Nanobody edits against D,D-heptose 1,7-bisphosphate phosphatase

The target was D,D-heptose 1,7-bisphosphate phosphatase from an Armatimonadota bacterium.

Target sequence: MKAAFLDRDGVINEDRDDYVKNIRELKIYPHAPEAIKCLNEAGYVVVVVSNQQGVAKGVLSEDDLRMIEKEITRRVEAAGGCIAAFYYCKHLASENCACRKPKPGMLFQAADDLGIDLTQSVMIGDTERDVQAGKSAGCRTVLLLTGKLTKEDVKTFACKPDDVASDLREATERLCAPDPAR

Starting nanobody, numbered sequentially: QVQLQESGGGLVQPGGSLRLSCAASGFPLRFAIMGWVRQAPGEGREWVSAISLSGSKTYYADSVKGRFTIARDNVKNTLYLLMDSLKSDDTAVYYCARTLHMEVRDVEYYDYWGQGTQVTVSS

In silico complex, binder last:
């Protein structure tokens, strides 16, 4: 079974420096639900993996996180897509846990829980931490330039992505393209 | 539209067996973490069992472990609960449900529910 691991903020919805705390602050990219549908049609199980230390900082509750998740799921399903699971790391960065990206713990946990072959899977994110988590897990990696990063910034990464795309729609178009070797 | 429809309930004597089915439509079952939850008269909902996407991981409440088996058929898009050695305490409405979280024992994480099927043990 192959998976597409998606970061949430900067991939499915717009990132915020002060955390997305409720549905009023949640801005889902218009293309994201259809892109997730396309990943499903290409045979990917879609799994969300997100650092959410705002929960430990007390700026949002677990109920707030569930409400945001429900709205994302609703929009994806309305487009005909399916998210199989959400994995969050709710620890502070200072807690040195195993799950917070750039560590691959959430990817390993999802693979164990869901029976995912990481070598056939992809990690899609908008930061170098996402690329590092994906490579550490043995996934193909795609970096999105949806935030403040430019192509020039990517050249300075210690951990380089396998591909770069402007957004999730472009990334999925490449991942869903027919294999010419067939 | 997502729908879950349970069947296979009924009246059975103590020590008997039943097989519950849950037909899923509107989504492929192979992309879902599925569970069974039951509710006895006048009681809250009690988590019973869950199964991962691949079926490689199965989970059971202590009260049913060794007696119940959860299974899935992704071709038929159907979830099953095979219940053996039934007891009067197993009498309940049984719900098929979906979760998006591996906290599978927490009933609050289940976001879609079937209509339920009645299982009555004895009398």
């Amino acid at each position: 079974m192959k998976a597409a691991f998606l970061d949430r903020d900067g991939v499915i919805n717009e990132d915020r420096d002060d955390y997305v705390k409720n549905i009023r602050e949640l801005k889902i990219y218009p293309h994201a639900p259809e892109a997730i549908k396309c990943l499903n049609e290409a045979g990917y199980v879609v799994v969300v993996v997100s650092n959410q230390q705002g929960v430990a900082k007390g700026v949002l509750s677990e109920d707030d996180l569930r409400m945001i998740e429900k709205e994302i799921t609703r929009r994806v399903e309305a487009a005909g897509g399916c998210i199989a699971a959400f994995y969050y790391c709710k620890h502070l960065a200072s807690e040195n846990c195993a799950c917070r990206k750039p560590k691959p713990g959430m990817l390993f946990q999802a693979a164990d829980d869901l029976g995912i072959d990481l070598t056939q899977s992809v990690m899609i994110g908008d930061t170098e931490r996402d690329v590092q988590a994906g490579k550490s897990a043995g996934c193909r990696t795609v970096l999105l330039l949806t935030g403040k990063l430019t192509k020039e910034d990517v050249k300075t990464f210690a951990c380089k992505p396998d591909d770069v795309a402007s957004d999730l729609r472009e990334a999925t178009e490449r991942l869903c393209a027919p294999d010419p070797a067939r | 539209q997502v729908q879950l429809q349970e069947s296979g309930g009924g009246l059975v004597q103590p020590g008997g067996s039943l097989r519950l089915s849950c037909a899923a439509s509107g989504f492929p079952l192979r992309f879902a973490i599925m569970g069974w939850v039951r509710q006895a008269p006048g009681e809250g909902r009690e988590w019973v069992s869950a199964i991962s996407l691949s079926g490689s991981k199965t989970y059971y409440a202590d009260s049913v472990k060794g007696r119940f088996t959860i299974a899935r058929d992704n071709v038929k898009n159907t979830l099953y609960l095979l219940m053996d050695s039934l007891k009067s305490d197993d009498t309940a409405v049984y719900y098929c449900a979906r979760t998006l979280h591996m906290e599978v024992r927490d009933v609050e994480y289940y976001d879609y529910w079937g209509q339920g099927t009645q299982v009555t043990v004895s009398s």

All structures and binding outcomes here were predicted by computer rather than measured.

The first mutant of the binder, p.Ser52Arg + p.Leu53Arg + p.Lys57Ser + p.Leu100Tyr, was predicted to bind far worse than the start, which remained the incumbent. In CDR2, Leu53 had rested on target Met1 and Val45, and Lys57 had formed a salt bridge with target Asp112. In CDR3, Leu100 had lain against target Thr73 and Phe86, with a main-chain hydrogen bond to the latter. The mutant could not be placed reliably, so its contacts were unknown. Putting charge on a nonpolar patch and removing a salt bridge were both plausible costs.

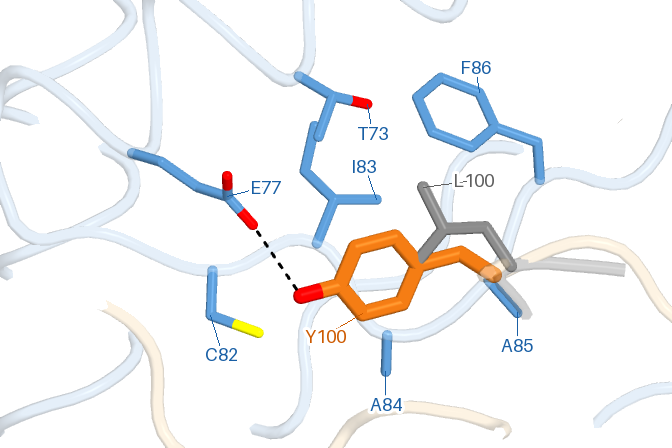
The p.Leu100Tyr edit near target Thr73, Glu77 and Phe86, with the old side chain gray, the new one orange and target residues blue. In every panel, a dashed line is a polar contact in that particular model; the text counts only contacts that most of the models share.

With p.Leu53Met + p.Tyr109Gly, the design ranked lower than the incumbent. Met53 preserved the contacts with target Met1 and Val45 and also reached target Leu114. In CDR3, Tyr109 had leaned on target Arg66, which glycine only grazed. Losing that side chain, and perhaps loosening the loop, could have contributed, but neither edit was tried alone.

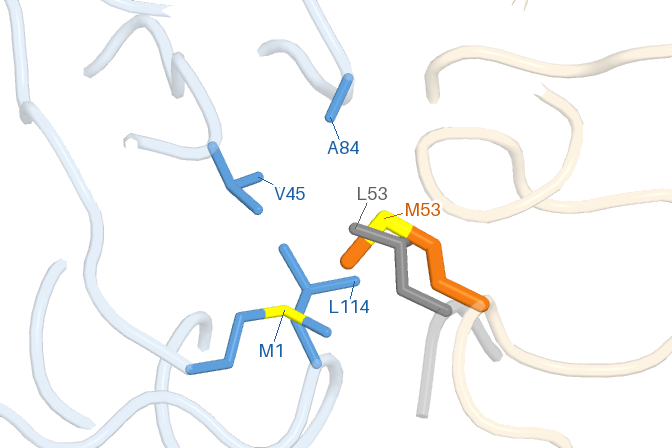
The p.Leu53Met edit among target Met1, Val45, Ala84 and Leu114.

The p.Ile33Met + p.Tyr59Lys mutant underperformed in silico. Met33 in CDR1 met target Leu114 as isoleucine had, and position 59 in CDR2 made no lasting contact as either tyrosine or lysine. Binder Tyr112 even gained a hydrogen bond to target Glu77, so the contacts did not explain the decline.

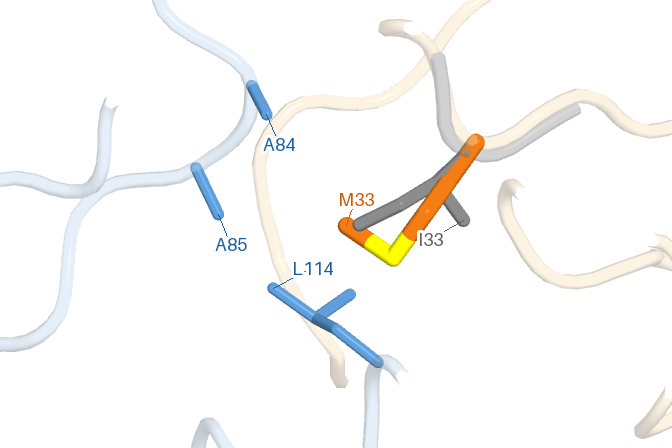
The p.Ile33Met edit beside target Ala84, Ala85 and Leu114.

After p.Phe31Tyr + p.Met102Lys, the modelled interface deteriorated sharply. Phe31 in CDR1 had nestled against target Asn40, Val45 and Cys82, while Met102 in CDR3 had lain on target Tyr87 and Asp113. No dependable arrangement of the new complex emerged. Both edits added polarity to packed side chains, and burying a hydroxyl or a charge may have been costly, even with an aspartate near the lysine.

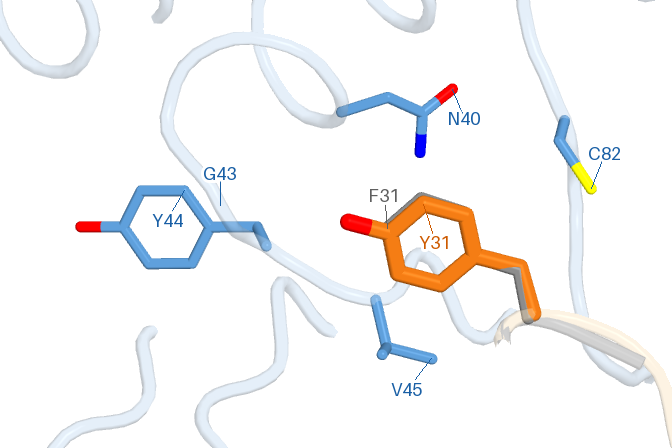
The p.Phe31Tyr edit next to target Asn40, Tyr44, Val45 and Cys82.

Introducing p.Ser52Arg + p.Ser54Gly left predicted binding about level, and the incumbent stayed. Where Ser52 in CDR2 had only brushed target Asp113, arginine formed a salt bridge with it and a hydrogen bond to its backbone. Position 54 remained marginal to the interface. Binder Asp111 gained a salt bridge to target Arg66, but binder Lys57 lost its bridge to target Asp112 and binder Ile33 came away from target Leu114. The gains and losses may have cancelled.

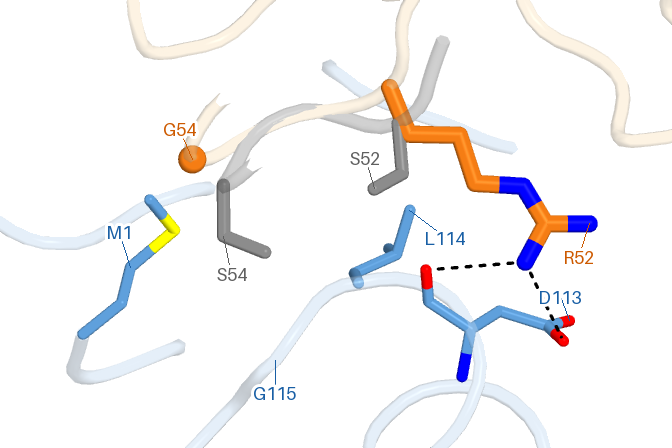
The p.Ser52Arg + p.Ser54Gly edits with target Met1, Asp113, Leu114 and Gly115.

The p.Ser54Arg + p.Ser56His mutant was predicted to bind better and became the incumbent, carrying both CDR2 edits forward. Ser54 had just skimmed target Met1 and Leu114, whereas arginine settled against that methionine. Ser56 had held no steady contact, but histidine rested on target Gly115 and hydrogen-bonded to the backbone of target Asp112 and Asp113. The longer side chains probably spanned gaps that serine could not, although their separate shares were unknown.

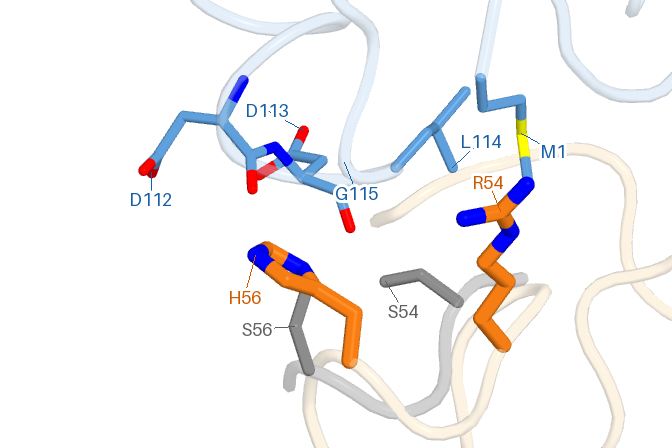
The p.Ser54Arg + p.Ser56His edits near target Met1 and the stretch from Asp112 to Gly115.

Made on that background, p.Ser52Ile + p.His101Tyr ranked far lower. Ser52 had lightly touched target Asp113. His101 in CDR3 had sat against target Glu69 and Tyr88, with a hydrogen bond to the glutamate. The mutant's placement was too uncertain to read. Tyrosine may have been unable to reproduce histidine's bonding geometry, or isoleucine may have been too nonpolar a neighbor for the aspartate.

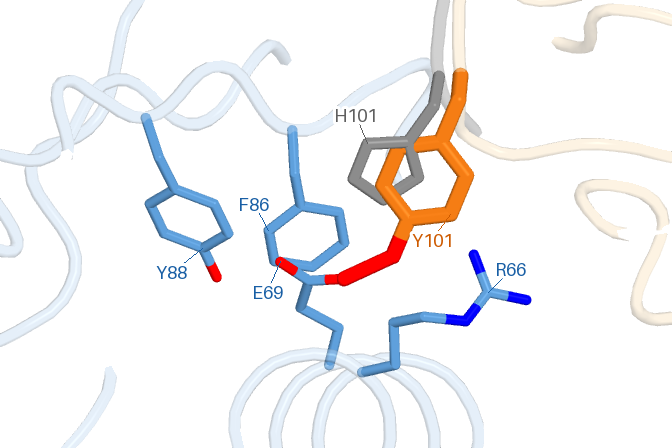
The p.His101Tyr edit among target Arg66, Glu69, Phe86 and Tyr88.

The combination p.Pro28Ile + p.Glu108Asp was expected to hurt binding and was dropped. Pro28 in CDR1 had no stable partner on the target, and isoleucine only just reached target Cys82. In CDR3, the aspartate grazed target Arg66 much as the glutamate had. Such small differences in contact offered no clear reason for the result.

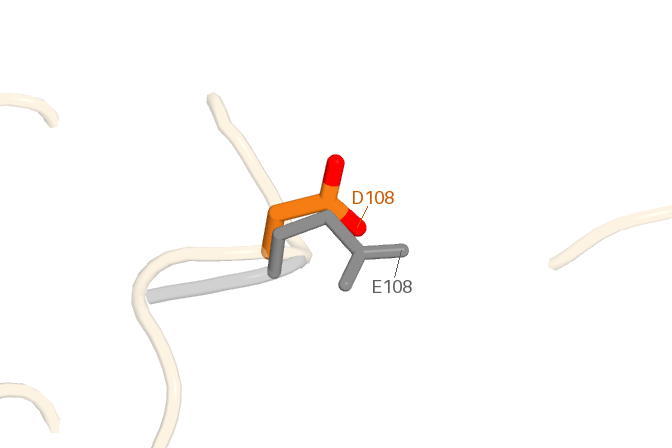
The p.Glu108Asp edit, with no target residue close enough to be drawn.

Next, p.Leu53Lys + p.Arg54Trp underperformed the incumbent by a wide margin in silico. Leu53 had occupied a nonpolar patch formed by target Met1, Val45, Ala84 and Leu114, with binder Arg54 also lying on the methionine. The new contacts could not be determined. As in the first mutant, a positive charge at position 53 accompanied a steep fall, suggesting that the patch disfavored charge, although the bulky tryptophan could also have interfered.

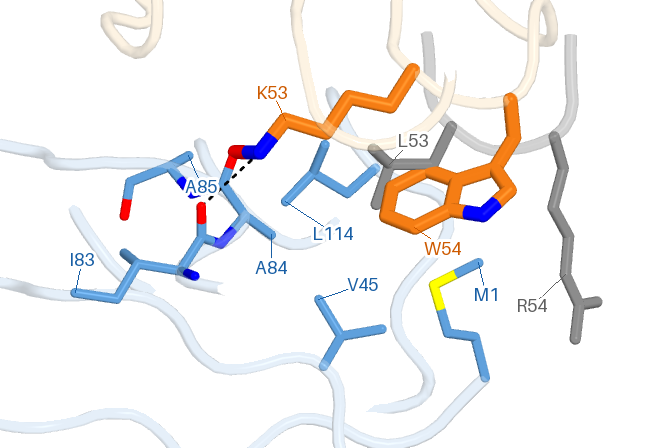
The p.Leu53Lys + p.Arg54Trp edits beside target Met1, Val45, Ala84 and Leu114.

For p.Arg30Asn + p.His101Trp, predicted binding was much worse. Arg30 in CDR1 had not engaged the target steadily, whereas His101 had contacted target Glu69 and Tyr88. No trustworthy model of the complex resulted. The large, rigid indole may have fitted poorly in histidine's place, though an indirect effect of the CDR1 edit remained possible.

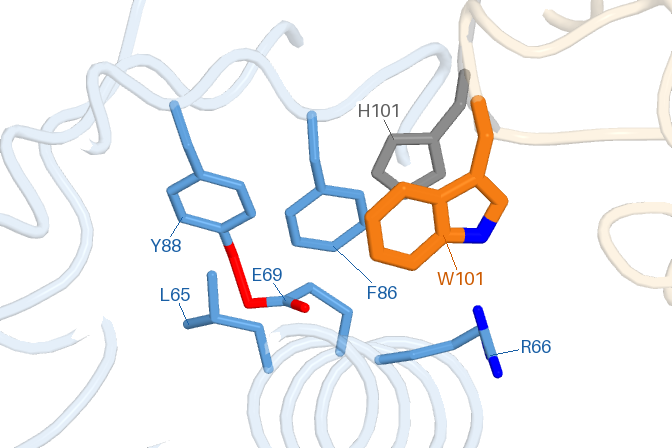
The p.His101Trp edit near target Leu65, Arg66, Glu69, Phe86 and Tyr88.

The p.Lys57Asn + p.Leu100Tyr mutant ranked far below the incumbent. Asn57 exchanged lysine's salt bridge with target Asp112 for a hydrogen bond to the backbone of target Asp113. Beside it, binder His56 lost its bond to target Asp112 and its contact with target Gly115. Tyr100 retained leucine's contacts with target Thr73 and Phe86 and added a hydrogen bond to target Glu77. The new bonds may not have made up for the disturbed CDR2 contacts, but tyrosine could have carried its own cost, since positions 57 and 100 were only ever edited together.

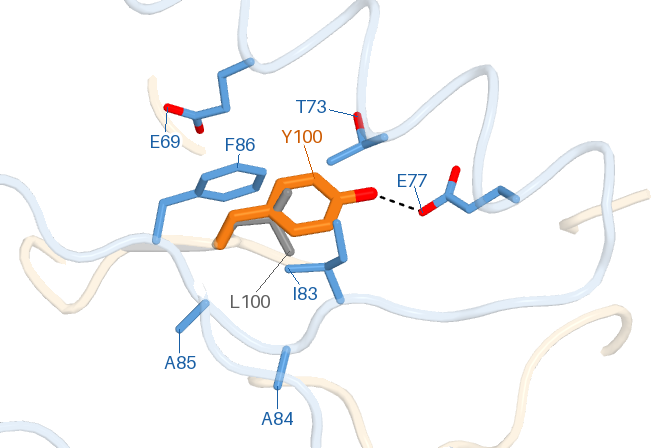
The p.Leu100Tyr edit with target Glu69, Thr73, Glu77 and Phe86.

With p.Ile33Phe + p.Arg54Trp + p.His101Leu + p.Tyr112Lys, the modelled interface deteriorated severely. In the incumbent, Ile33 had met target Leu114, Arg54 had met target Met1, and CDR3 residue Tyr112 had skimmed target Glu77. The mutant had no reliable position on the target. A leucine side chain could not replace the hydrogen bond from His101 to target Glu69, and the new aromatic rings may have crowded the interface, but no single edit could be blamed.

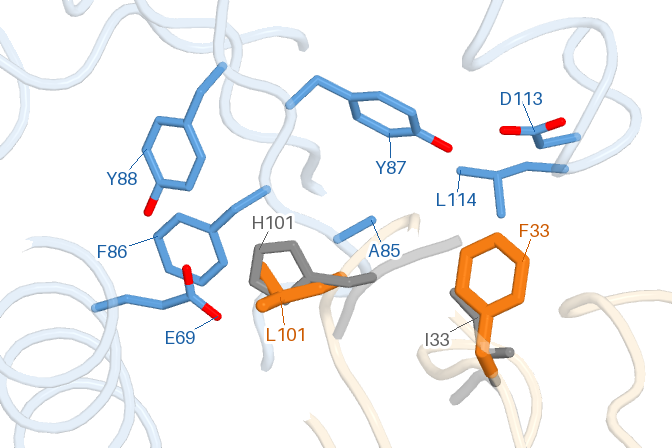
The p.Ile33Phe + p.His101Leu edits near target Glu69, Phe86, Tyr88 and Leu114.

The p.Pro28Ile + p.Leu29Phe + p.Ser52Thr + p.Tyr109Leu mutant outperformed the incumbent in silico and replaced it, with all four edits retained. Unlike proline, Ile28 lay against target Asn40 and Cys82. Leu109 rested on target Arg66, which tyrosine had only brushed in the previous incumbent. Position 29 in CDR1 still had no steady contact, and Thr52 touched target Asp113 as faintly as serine had. Binder Tyr112 gained a hydrogen bond to target Glu77, while binder Leu53 left target Val45 and binder His56 lost its bond to target Asp113. Added packing in CDR1 and CDR3 was a reasonable explanation, but Ile28 had earlier appeared in a lower-ranking mutant, so any benefit from it may have depended on the accompanying edits.

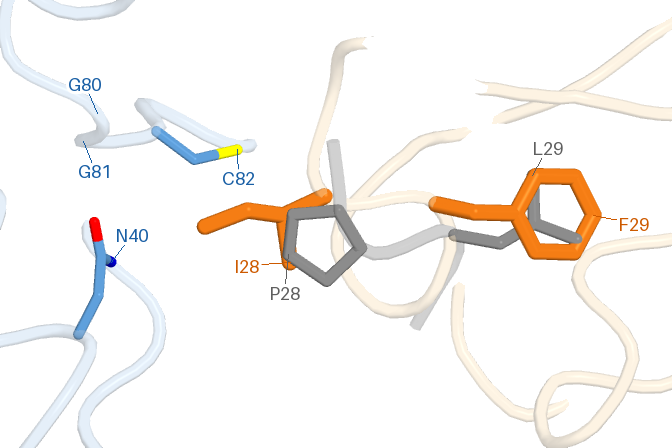
The p.Pro28Ile + p.Leu29Phe edits with target Asn40, Gly80, Gly81 and Cys82.

Adding p.Gly55Ala + p.Thr58Ile improved the modelled interface, and this mutant became the incumbent. Neither CDR2 position held a lasting contact with the target before or after. Nearby, however, binder Leu53 returned to target Val45, and binder His56 gained a hydrogen bond to the backbone of target Gly115. The effect was presumably indirect, perhaps through a steadier loop that presented its contacting residues better.

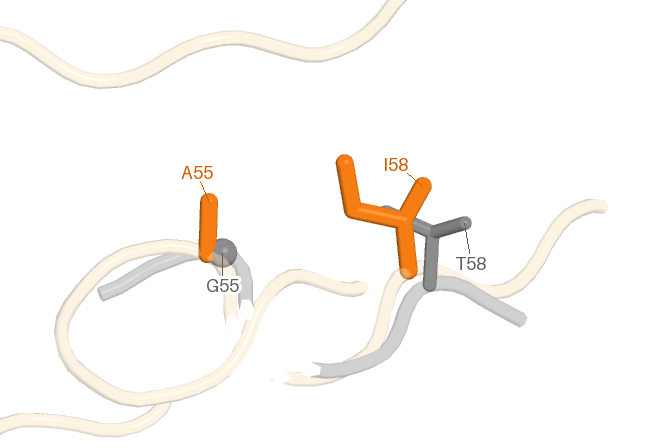
The p.Gly55Ala + p.Thr58Ile edits, with no target residue near enough to be shown.

The p.Phe31Tyr + p.Thr52Pro + p.His101Arg + p.Glu108Asp mutant was predicted to bind worse and was not kept. Tyr31 stayed on target Asn40 and Val45 but traded target Tyr44 for Cys82. Pro52 remained peripheral, and the backbone of Asp108 gained a hydrogen bond to target Arg66. In place of histidine's hydrogen bond, Arg101 formed salt bridges with target Glu62 and Glu69, but it also approached the like charge of target Lys90. Binder Ile28, Ile33 and His56 lost interactions with target Asn40, Leu114 and Gly115, respectively. Repulsion and these scattered losses may have outweighed the new bridges.

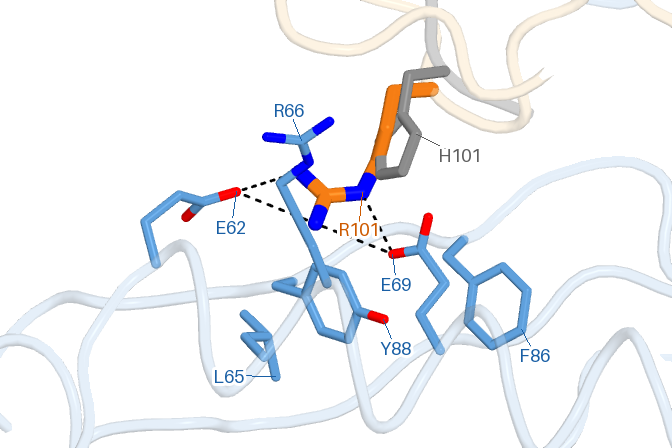
The p.His101Arg edit among target Glu62, Arg66, Glu69, Phe86 and Tyr88.

The pair p.His56Ser + p.His101Glu was expected to hurt binding greatly, and the incumbent stood. His56 had lain on target Leu114 and Gly115 and bonded to the backbone of target Asp112 and Gly115, whereas serine only bonded to the backbone of target Asp113. Glu101 lacked histidine's hydrogen bond and its contact with target Tyr88, and it put a negative charge beside target Glu69. Both the thinner CDR2 contact and the repulsion were likely costs.

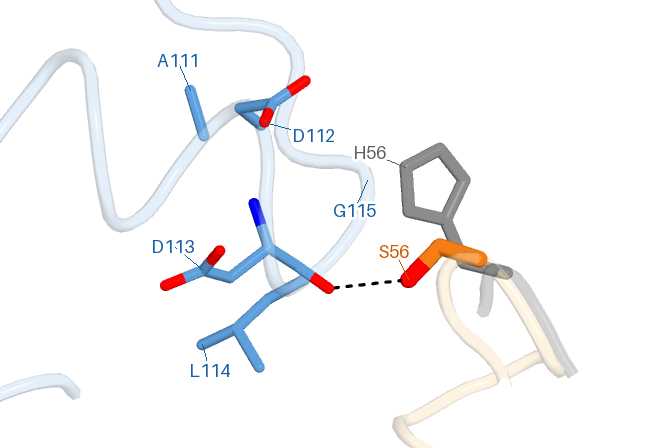
The p.His56Ser edit beside target Asp112, Asp113, Leu114 and Gly115.

The best design overall carried p.Pro28Ile + p.Leu29Phe + p.Ser52Thr + p.Ser54Arg + p.Gly55Ala + p.Ser56His + p.Thr58Ile + p.Tyr109Leu. It was predicted to bind far better than the start, and its interface was modelled with confidence.

Final nanobody: QVQLQESGGGLVQPGGSLRLSCAASGFIFRFAIMGWVRQAPGEGREWVSAITLRAHKIYYADSVKGRFTIARDNVKNTLYLLMDSLKSDDTAVYYCARTLHMEVRDVELYDYWGQGTQVTVSS

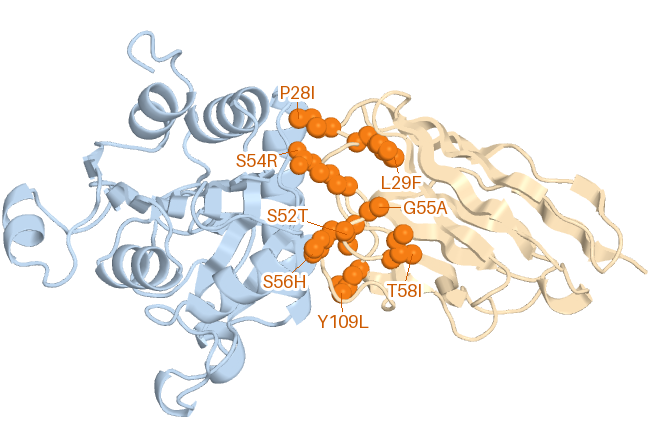
The whole final complex, with the target pale blue, the binder pale orange and side chains that differ from the start as orange spheres.

For this target, the predictions favored a CDR2 with nonpolar Leu53 on target Met1 and Val45, a long Arg54 on the same methionine, His56 bonding to the backbone of target Asp112 and Gly115, and positive Lys57 pairing with target Asp112 and Asp113. Ala55 and Ile58 together appeared to support that arrangement. In CDR1, the favored side chains were hydrophobic, with Ile28 and Phe31 on the surface around target Asn40 and Ile33 on target Leu114. In CDR3, the best design used Leu100 to pack and bond along the target strand at Phe86, His101 to hydrogen-bond with target Glu69, Met102 and Leu109 to rest on target Asp113 and Arg66, and Arg98 and Tyr112 as charged and polar partners for target Glu77.

The predictions disfavored mutants with a positive charge at binder position 53 or 102, tyrosine at 31 or 100, glycine at 109, or the loss of His56 or Lys57. Every mutant that replaced His101 ranked lower, whether the substitute was aromatic, aliphatic or charged. Because edits always came in combination, each of these preferences remained an inference.